# Substitutions in a helical minibinder against an Ensifer DUF982 protein

The target was a DUF982 domain-containing protein from Ensifer.

Target sequence: MAEDRWEREERYGRDLEKAKQPAPWNESVVISLPNADHEVLVGSASEAVAVLRNTWSGSRSGPAYQAALTTCLEAMNGHLPGYMARLAFEEAAREAGVLR

Starting binder sequence: SREERERRRRRLKERFREAMEDLQKMLERLRREMSGAGDEAKRRALMRRMRALRIGFALFLEDFREAMRELQ

All structures and binding outcomes described here were predicted by computer, and none was measured.

## 1. R48I+G56L

In the starting binder, which was the first reference, Arg48 grazed target Thr70 and Glu74, while Gly56 lay just within reach of target Thr71, Leu80 and Met84. The substitutions sharply reduced predicted affinity. No reliable binding pose emerged. Leucine may have needed more room than glycine left, although the loss of arginine could also have mattered.

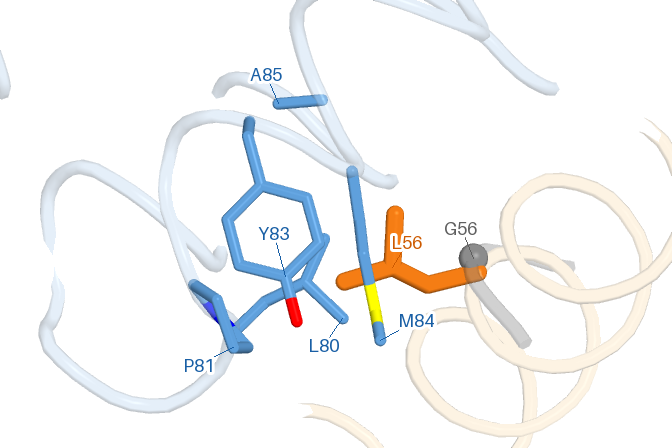
G56L overlaid on the earlier pose, with the old residue in gray, the new in orange, and target residues including Leu80 and Met84 in blue. In every panel, a dashed line is a polar contact in that particular model; a bond that most other predictions lack is treated as absent in the text.

## 2. R48F+A52S+D63Y

Binder Arg48 brushed target Thr70 and Glu74, Ala52 rested against target Thr71 and Glu74, and Asp63 lay on target Leu87. With these substitutions, the binder's modelled hold loosened greatly. It could not be placed with confidence, leaving no contacts to show which change was responsible.

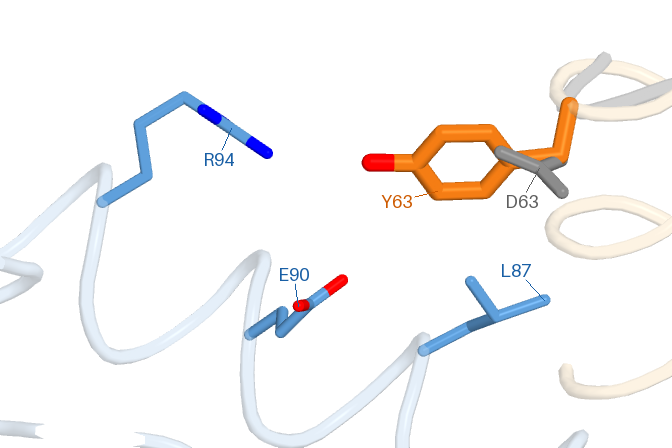
D63Y overlaid on the earlier pose, near target Leu87, Glu90 and Arg94.

## 3. L53E+L59M

Binder Leu53 lightly touched target His79 and Leu80, and Leu59 packed against target Leu87 and Ala88. When the binder took on this pair, its predicted engagement was severely impaired. The bound arrangement was uncertain. One possible cost was putting a charged glutamate, which prefers water, beside the target's nonpolar Leu80.

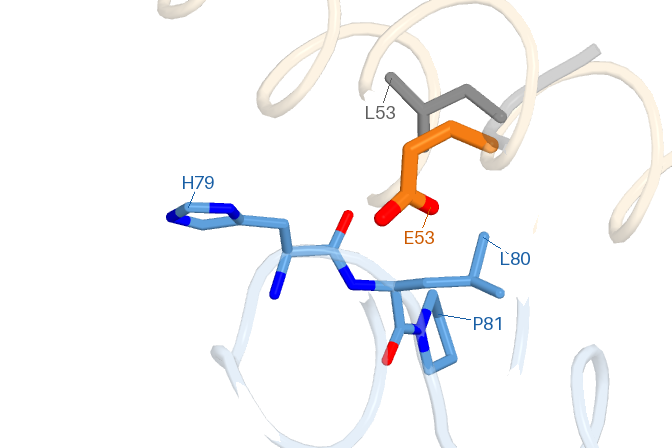
L53E overlaid on the earlier pose, beside target His79, Leu80 and Pro81.

## 4. M26Q+R48H+A52K

Met26, on the binder's first helix, lay against target Pro81. On the second helix, Arg48 skimmed target Thr70 and Glu74, and Ala52 met target Thr71 and Glu74. Once the substitutions were introduced, computed binding weakened drastically. No dependable pose was found, so crowding by lysine and poorer nonpolar packing by glutamine remained conjectures.

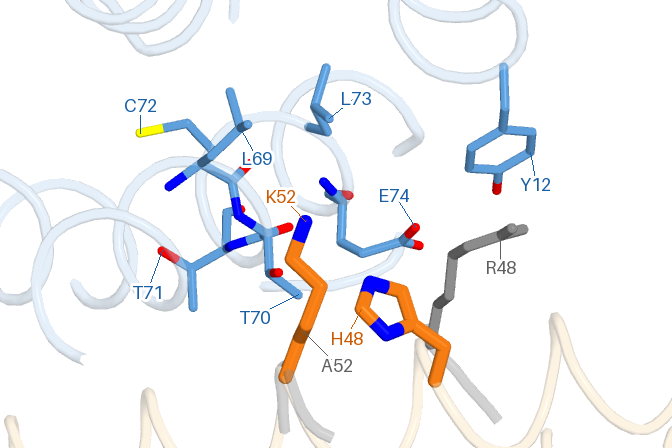
A52K and R48H overlaid on the earlier pose, near target Thr70, Thr71 and Glu74.

## 5. A19M+F60I+D63Y

Binder Ala19 only just reached target Tyr83, Phe60 covered target Tyr83 and Met84, and Asp63 contacted target Leu87. I judged this design a loser for predicted binding. The binder shifted, with Met19 packing against target Tyr83 and Ile60 and Tyr63 keeping their predecessors' partners. Binder Ala52 also gained target Leu80, and binder Ile55 gained target Thr70. These added contacts did not explain the decline, though isoleucine may have been a poor replacement for a broad aromatic ring.

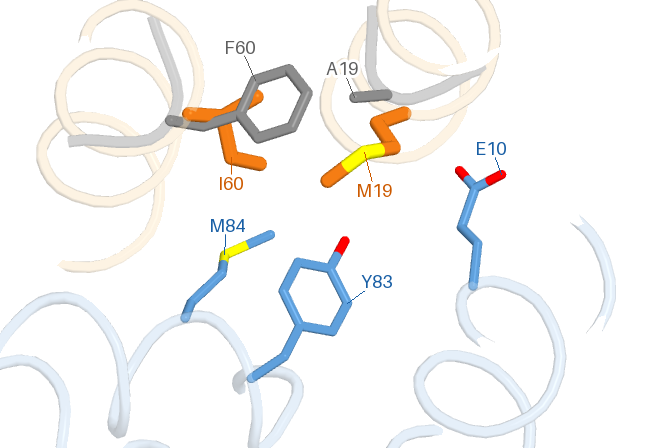
F60I and A19M near target Tyr83 and Met84, with the old binder overlaid on the new pose.

## 6. F60H+D63N

Binder Phe60 sat against target Tyr83 and Met84, and Asp63, one turn along, against target Leu87. The pair badly compromised predicted affinity. There was no trustworthy pose to inspect, but the more polar histidine plausibly suited this hydrophobic patch less well than phenylalanine. The asparagine's share could not be separated.

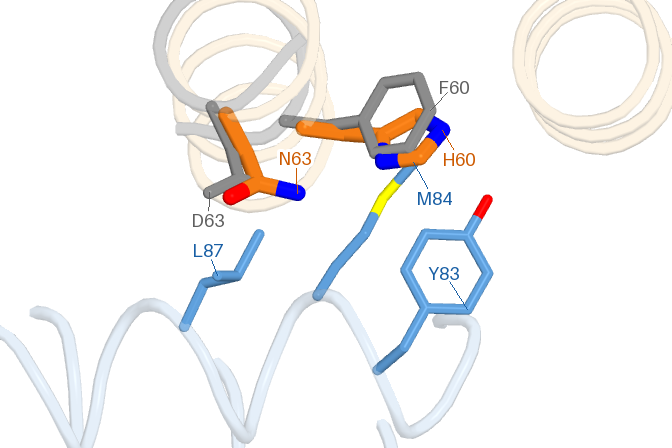
F60H and D63N overlaid on the earlier pose, with target Tyr83, Met84 and Leu87.

## 7. R49F+R51A

Binder Arg49 leaned on target His79, and Arg51 made glancing contact with target Thr70. The substitutions greatly reduced expected affinity, and the binder found no convincing position. Removing two positive charges near target Glu74 might have hurt, though neither arginine had formed a salt bridge with it.

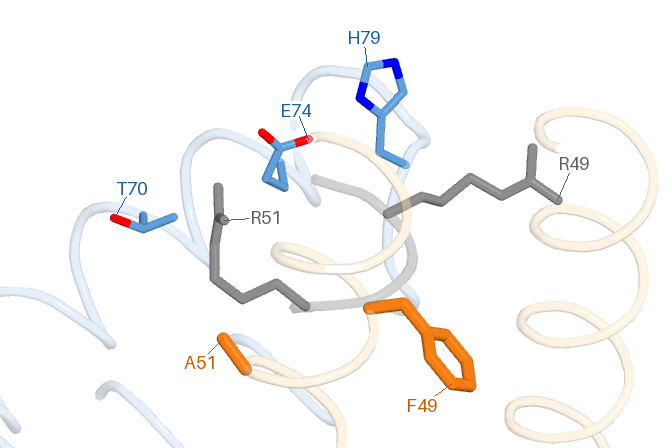
R49F and R51A with target Thr70, Glu74 and His79.

## 8. R51I

This design changed only binder Arg51, with its marginal contact to target Thr70. With R51I, the predicted hold on the target loosened. The pose moved, and Ile51 made no consistent target contact. So faint an interaction hardly explained the loss; perhaps this peripheral site favored a charged, helix-friendly residue over a branched, nonpolar one.

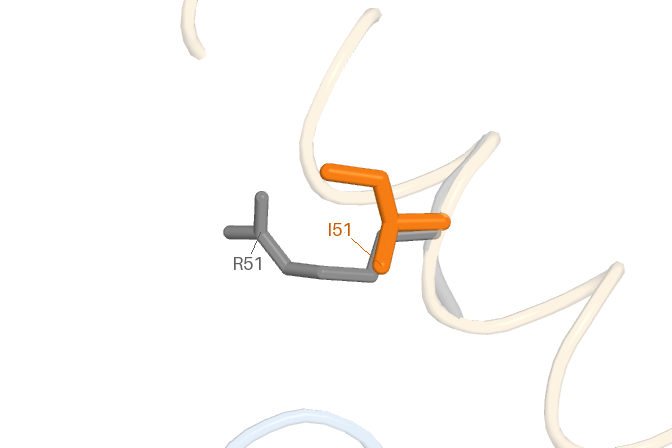
R51I, with the old binder overlaid on the new pose and no target residue close enough to draw.

## 9. M26I+R48K+A52Q

Binder Met26 contacted target Pro81, Arg48 grazed target Thr70 and Glu74, and Ala52 sat on target Thr71 and Glu74. When the binder took on all three substitutions, its modelled engagement was heavily impaired. Although two of them preserved general chemical character, no reliable complex emerged, and the cause stayed unresolved.

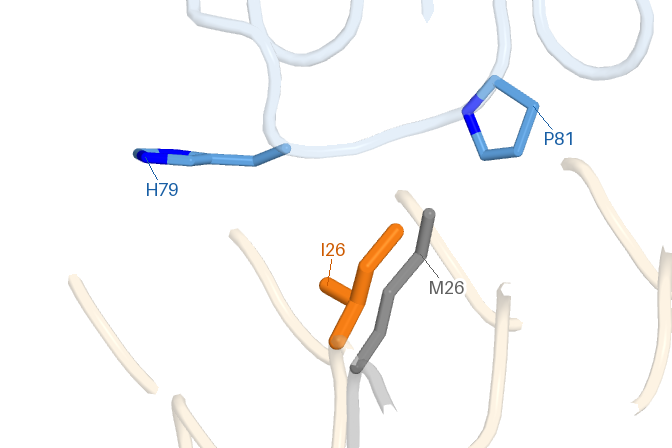
M26I overlaid on the earlier pose, beside target His79 and Pro81.

## 10. A52N

Binder Ala52, whose methyl group met target Thr71 and Glu74, was replaced on its own. Once A52N was introduced, predicted binding improved, and this design became the reference.

Asn52 packed against target Thr70 and Glu74 and hydrogen-bonded to the latter. In the shifted pose, binder Asp22 gained packing and a hydrogen bond with target Tyr83, and binder Met26 reached target His79. Binder Ile55 lost target Ala67 and Thr71, and binder Leu59 lost target Leu87. The short amide probably suited this polar patch, though the repositioning may have contributed too. Serine, lysine and glutamine had been tried here only alongside other substitutions, always including one at Arg48, so they offered no clean comparison.

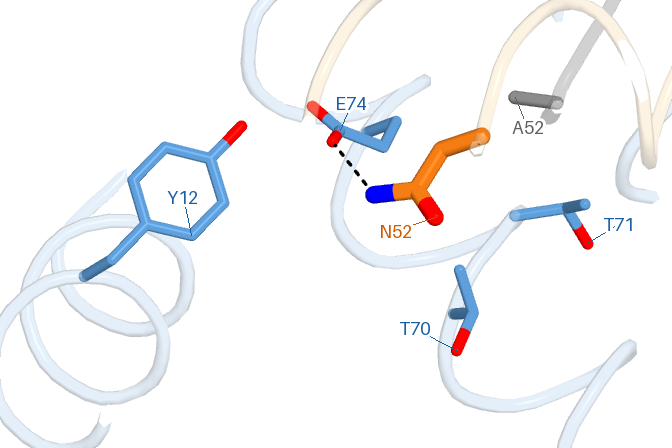
A52N with target Tyr12, Thr70, Thr71 and Glu74.

## 11. M26R+L53I+F57H

In the new reference, binder Met26 spanned target His79, Leu80 and Pro81, Leu53 brushed the first two of those, and Phe57 lay on target Met84. I counted this design a heavy loser for predicted binding. Its placement was uncertain, but exchanging two hydrophobic contact residues for charged or polar ones may have undermined packing around the target's loop.

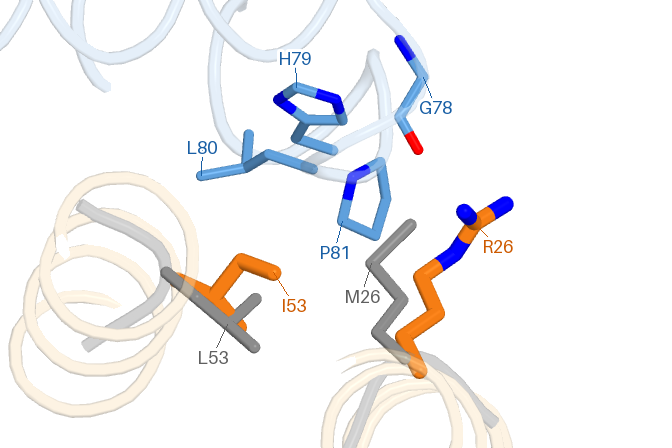
M26R and L53I overlaid on the earlier pose, beside target Gly78 through Pro81.

## 12. L59T+D63W

Binder Leu59 now rested on target Ala88, and Asp63 on target Leu87. The pair boosted computed affinity and joined A52N in the reference.

Thr59 contacted both target Leu87 and Ala88, while Trp63 packed against Leu87. Binder Ile55 regained target Ala67, and binder Phe57 eased away from target Met84. Tryptophan probably covered the leucine better than a carboxylate had, and the smaller threonine may have made room, but neither was tested alone. Tyrosine at binder position 63 had appeared in two poorer designs, so an aromatic ring there was no guarantee.

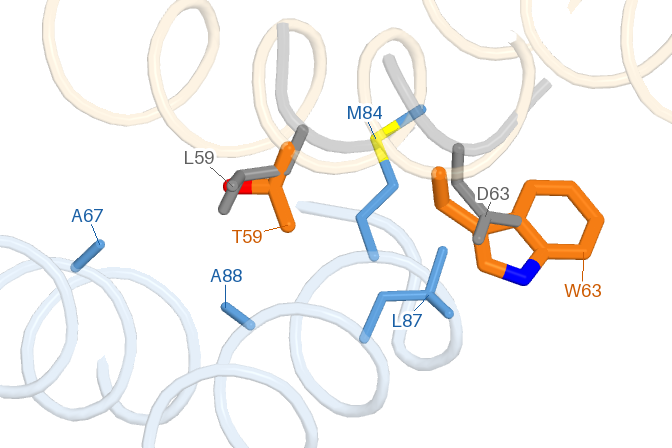
L59T and D63W with target Ala67, Met84, Leu87 and Ala88.

## 13. R15Q+G56S

Binder Arg15 had no lasting target contact, and Gly56 lightly touched target Thr71, Leu80 and Met84. The substitutions reduced predicted affinity by a wide margin, leaving no credible pose. As with leucine earlier, a side chain at position 56 may have obstructed the helix's close approach.

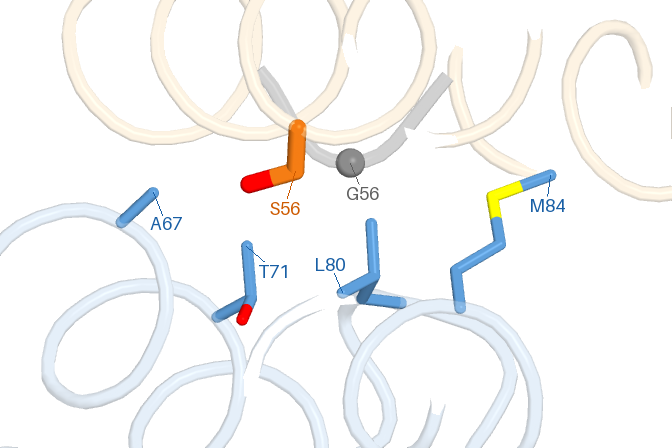
G56S overlaid on the earlier pose, among target Ala67, Thr71, Leu80 and Met84.

## 14. R15Q+G56S+E62R

This design repeated that pair and also replaced binder Glu62, which, like Arg15, had no regular partner on the target. With all three, the modelled hold was looser than the reference's, though the loss was smaller than in design 13.

In a shifted pose, Gln15 packed against target Tyr83 and formed a backbone hydrogen bond with it. Ser56 hydrogen-bonded to target Thr71 and the backbone of target Ala67, and Arg62 formed a salt bridge with target Glu91. Binder Arg49 gained a salt bridge to target Glu74, but binder Asp22 lost target Tyr83, and binder Met26 traded target Pro81 for Glu74. Only E62R distinguished this design from the previous one, so it accounted for the partial recovery, probably through charge pairing.

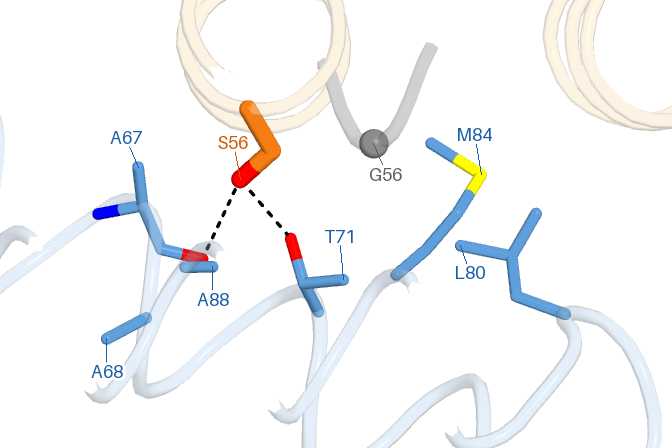
G56S with target Ala67, Thr71, Leu80 and Met84.

## 15. R44H+R48K+F57S

In the reference, binder Arg44 and Arg48 both lay near the like-charged target Arg8. Arg48 also packed against target Arg8 and Tyr12 and formed a salt bridge with target Glu9, while binder Phe57 skimmed target Met84. When the binder took on these substitutions, its expected engagement was greatly impaired. No pose could be trusted. Lost arginine and phenylalanine packing may have outweighed any relief from repulsion.

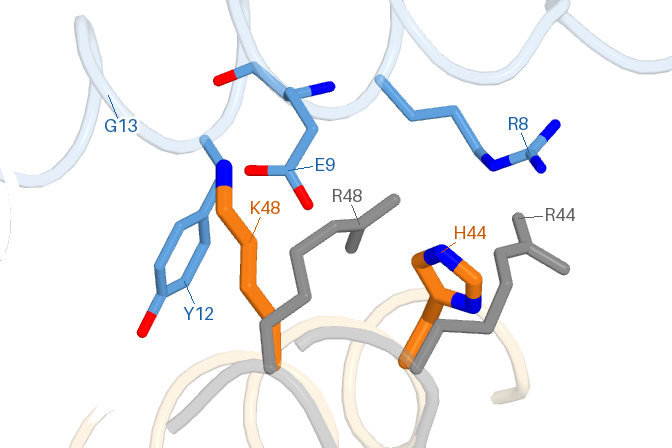
R48K and R44H overlaid on the earlier pose, near target Arg8, Glu9 and Tyr12.

## 16. R15Q+D22M+E62R

Binder Arg15 and Glu62 lacked stable target contacts, whereas Asp22 touched target Pro81 and Tyr83 and hydrogen-bonded to the tyrosine. Once these substitutions were introduced, predicted binding improved, and all three entered the reference.

The pose shifted, and Met22 lay across target His79, Leu80 and Pro81. Gln15 again made packing contact and a backbone hydrogen bond with target Tyr83, and Arg62 again paired with target Glu91. Binder Glu18 took over Asp22's former contacts, binder Met26 left target Leu80 and Pro81, and binder Arg44 moved away from target Arg8. Flexible, nonpolar methionine plausibly fitted the loop well. However, this design differed from design 14 both in gaining Met22 and in keeping Gly56, so methionine could not take sole credit.

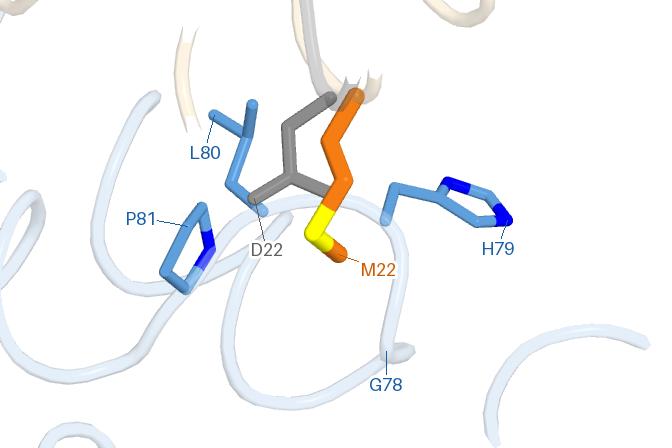
D22M beside target Gly78 through Pro81, with the old binder overlaid on the new pose.

## What the predictions favored

Design 16 was the best overall. It carried R15Q+D22M+A52N+L59T+E62R+D63W, had a confidently modelled interface, and was predicted to bind far better than the starting binder.

Final sequence: SREERERRRRRLKEQFREAMEMLQKMLERLRREMSGAGDEAKRRALMRRMRNLRIGFATFLRWFREAMRELQ

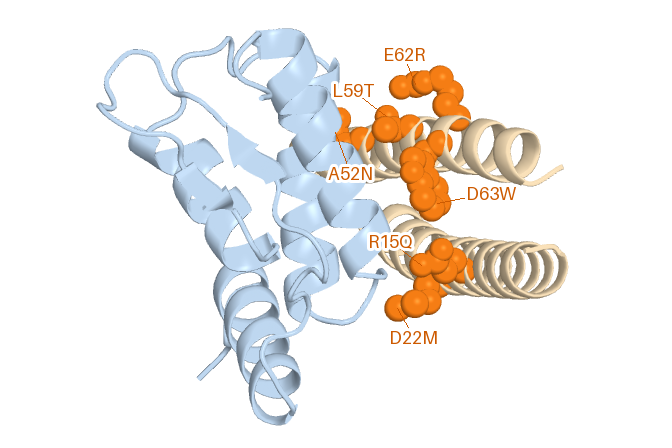
The whole final complex, with the target in pale blue, the binder in pale orange, and side chains that differ from the start as orange spheres.

On the binder's first helix, the predictions favored nonpolar side chains against the target's His79 to Pro81 loop, supplied by Met22, Leu23 and Met26. Hydrogen-bonding residues flanked them, with Gln15 and Glu18 at target Tyr83 and Arg29 at target His79.

On the second helix, they favored a short amide at position 52, whose hydrogen bond had finally moved to target Thr70. Binder Leu53 and Ile55 packed against target Thr70 and Ala67, respectively. The aromatic Phe57, Phe60 and Trp63 covered the target's Tyr83, Met84 and Leu87 patch, the compact Thr59 met target Leu87 and Glu91, and a positive charge at binder position 62 complemented that glutamate.

The predictions disfavored isoleucine at binder position 51. They also went against every design that replaced binder Gly56, Arg48 or Phe60, or put polar residues at positions 26, 53 or 57. Those substitutions always came with others, so the case for avoiding any one of them remained tentative.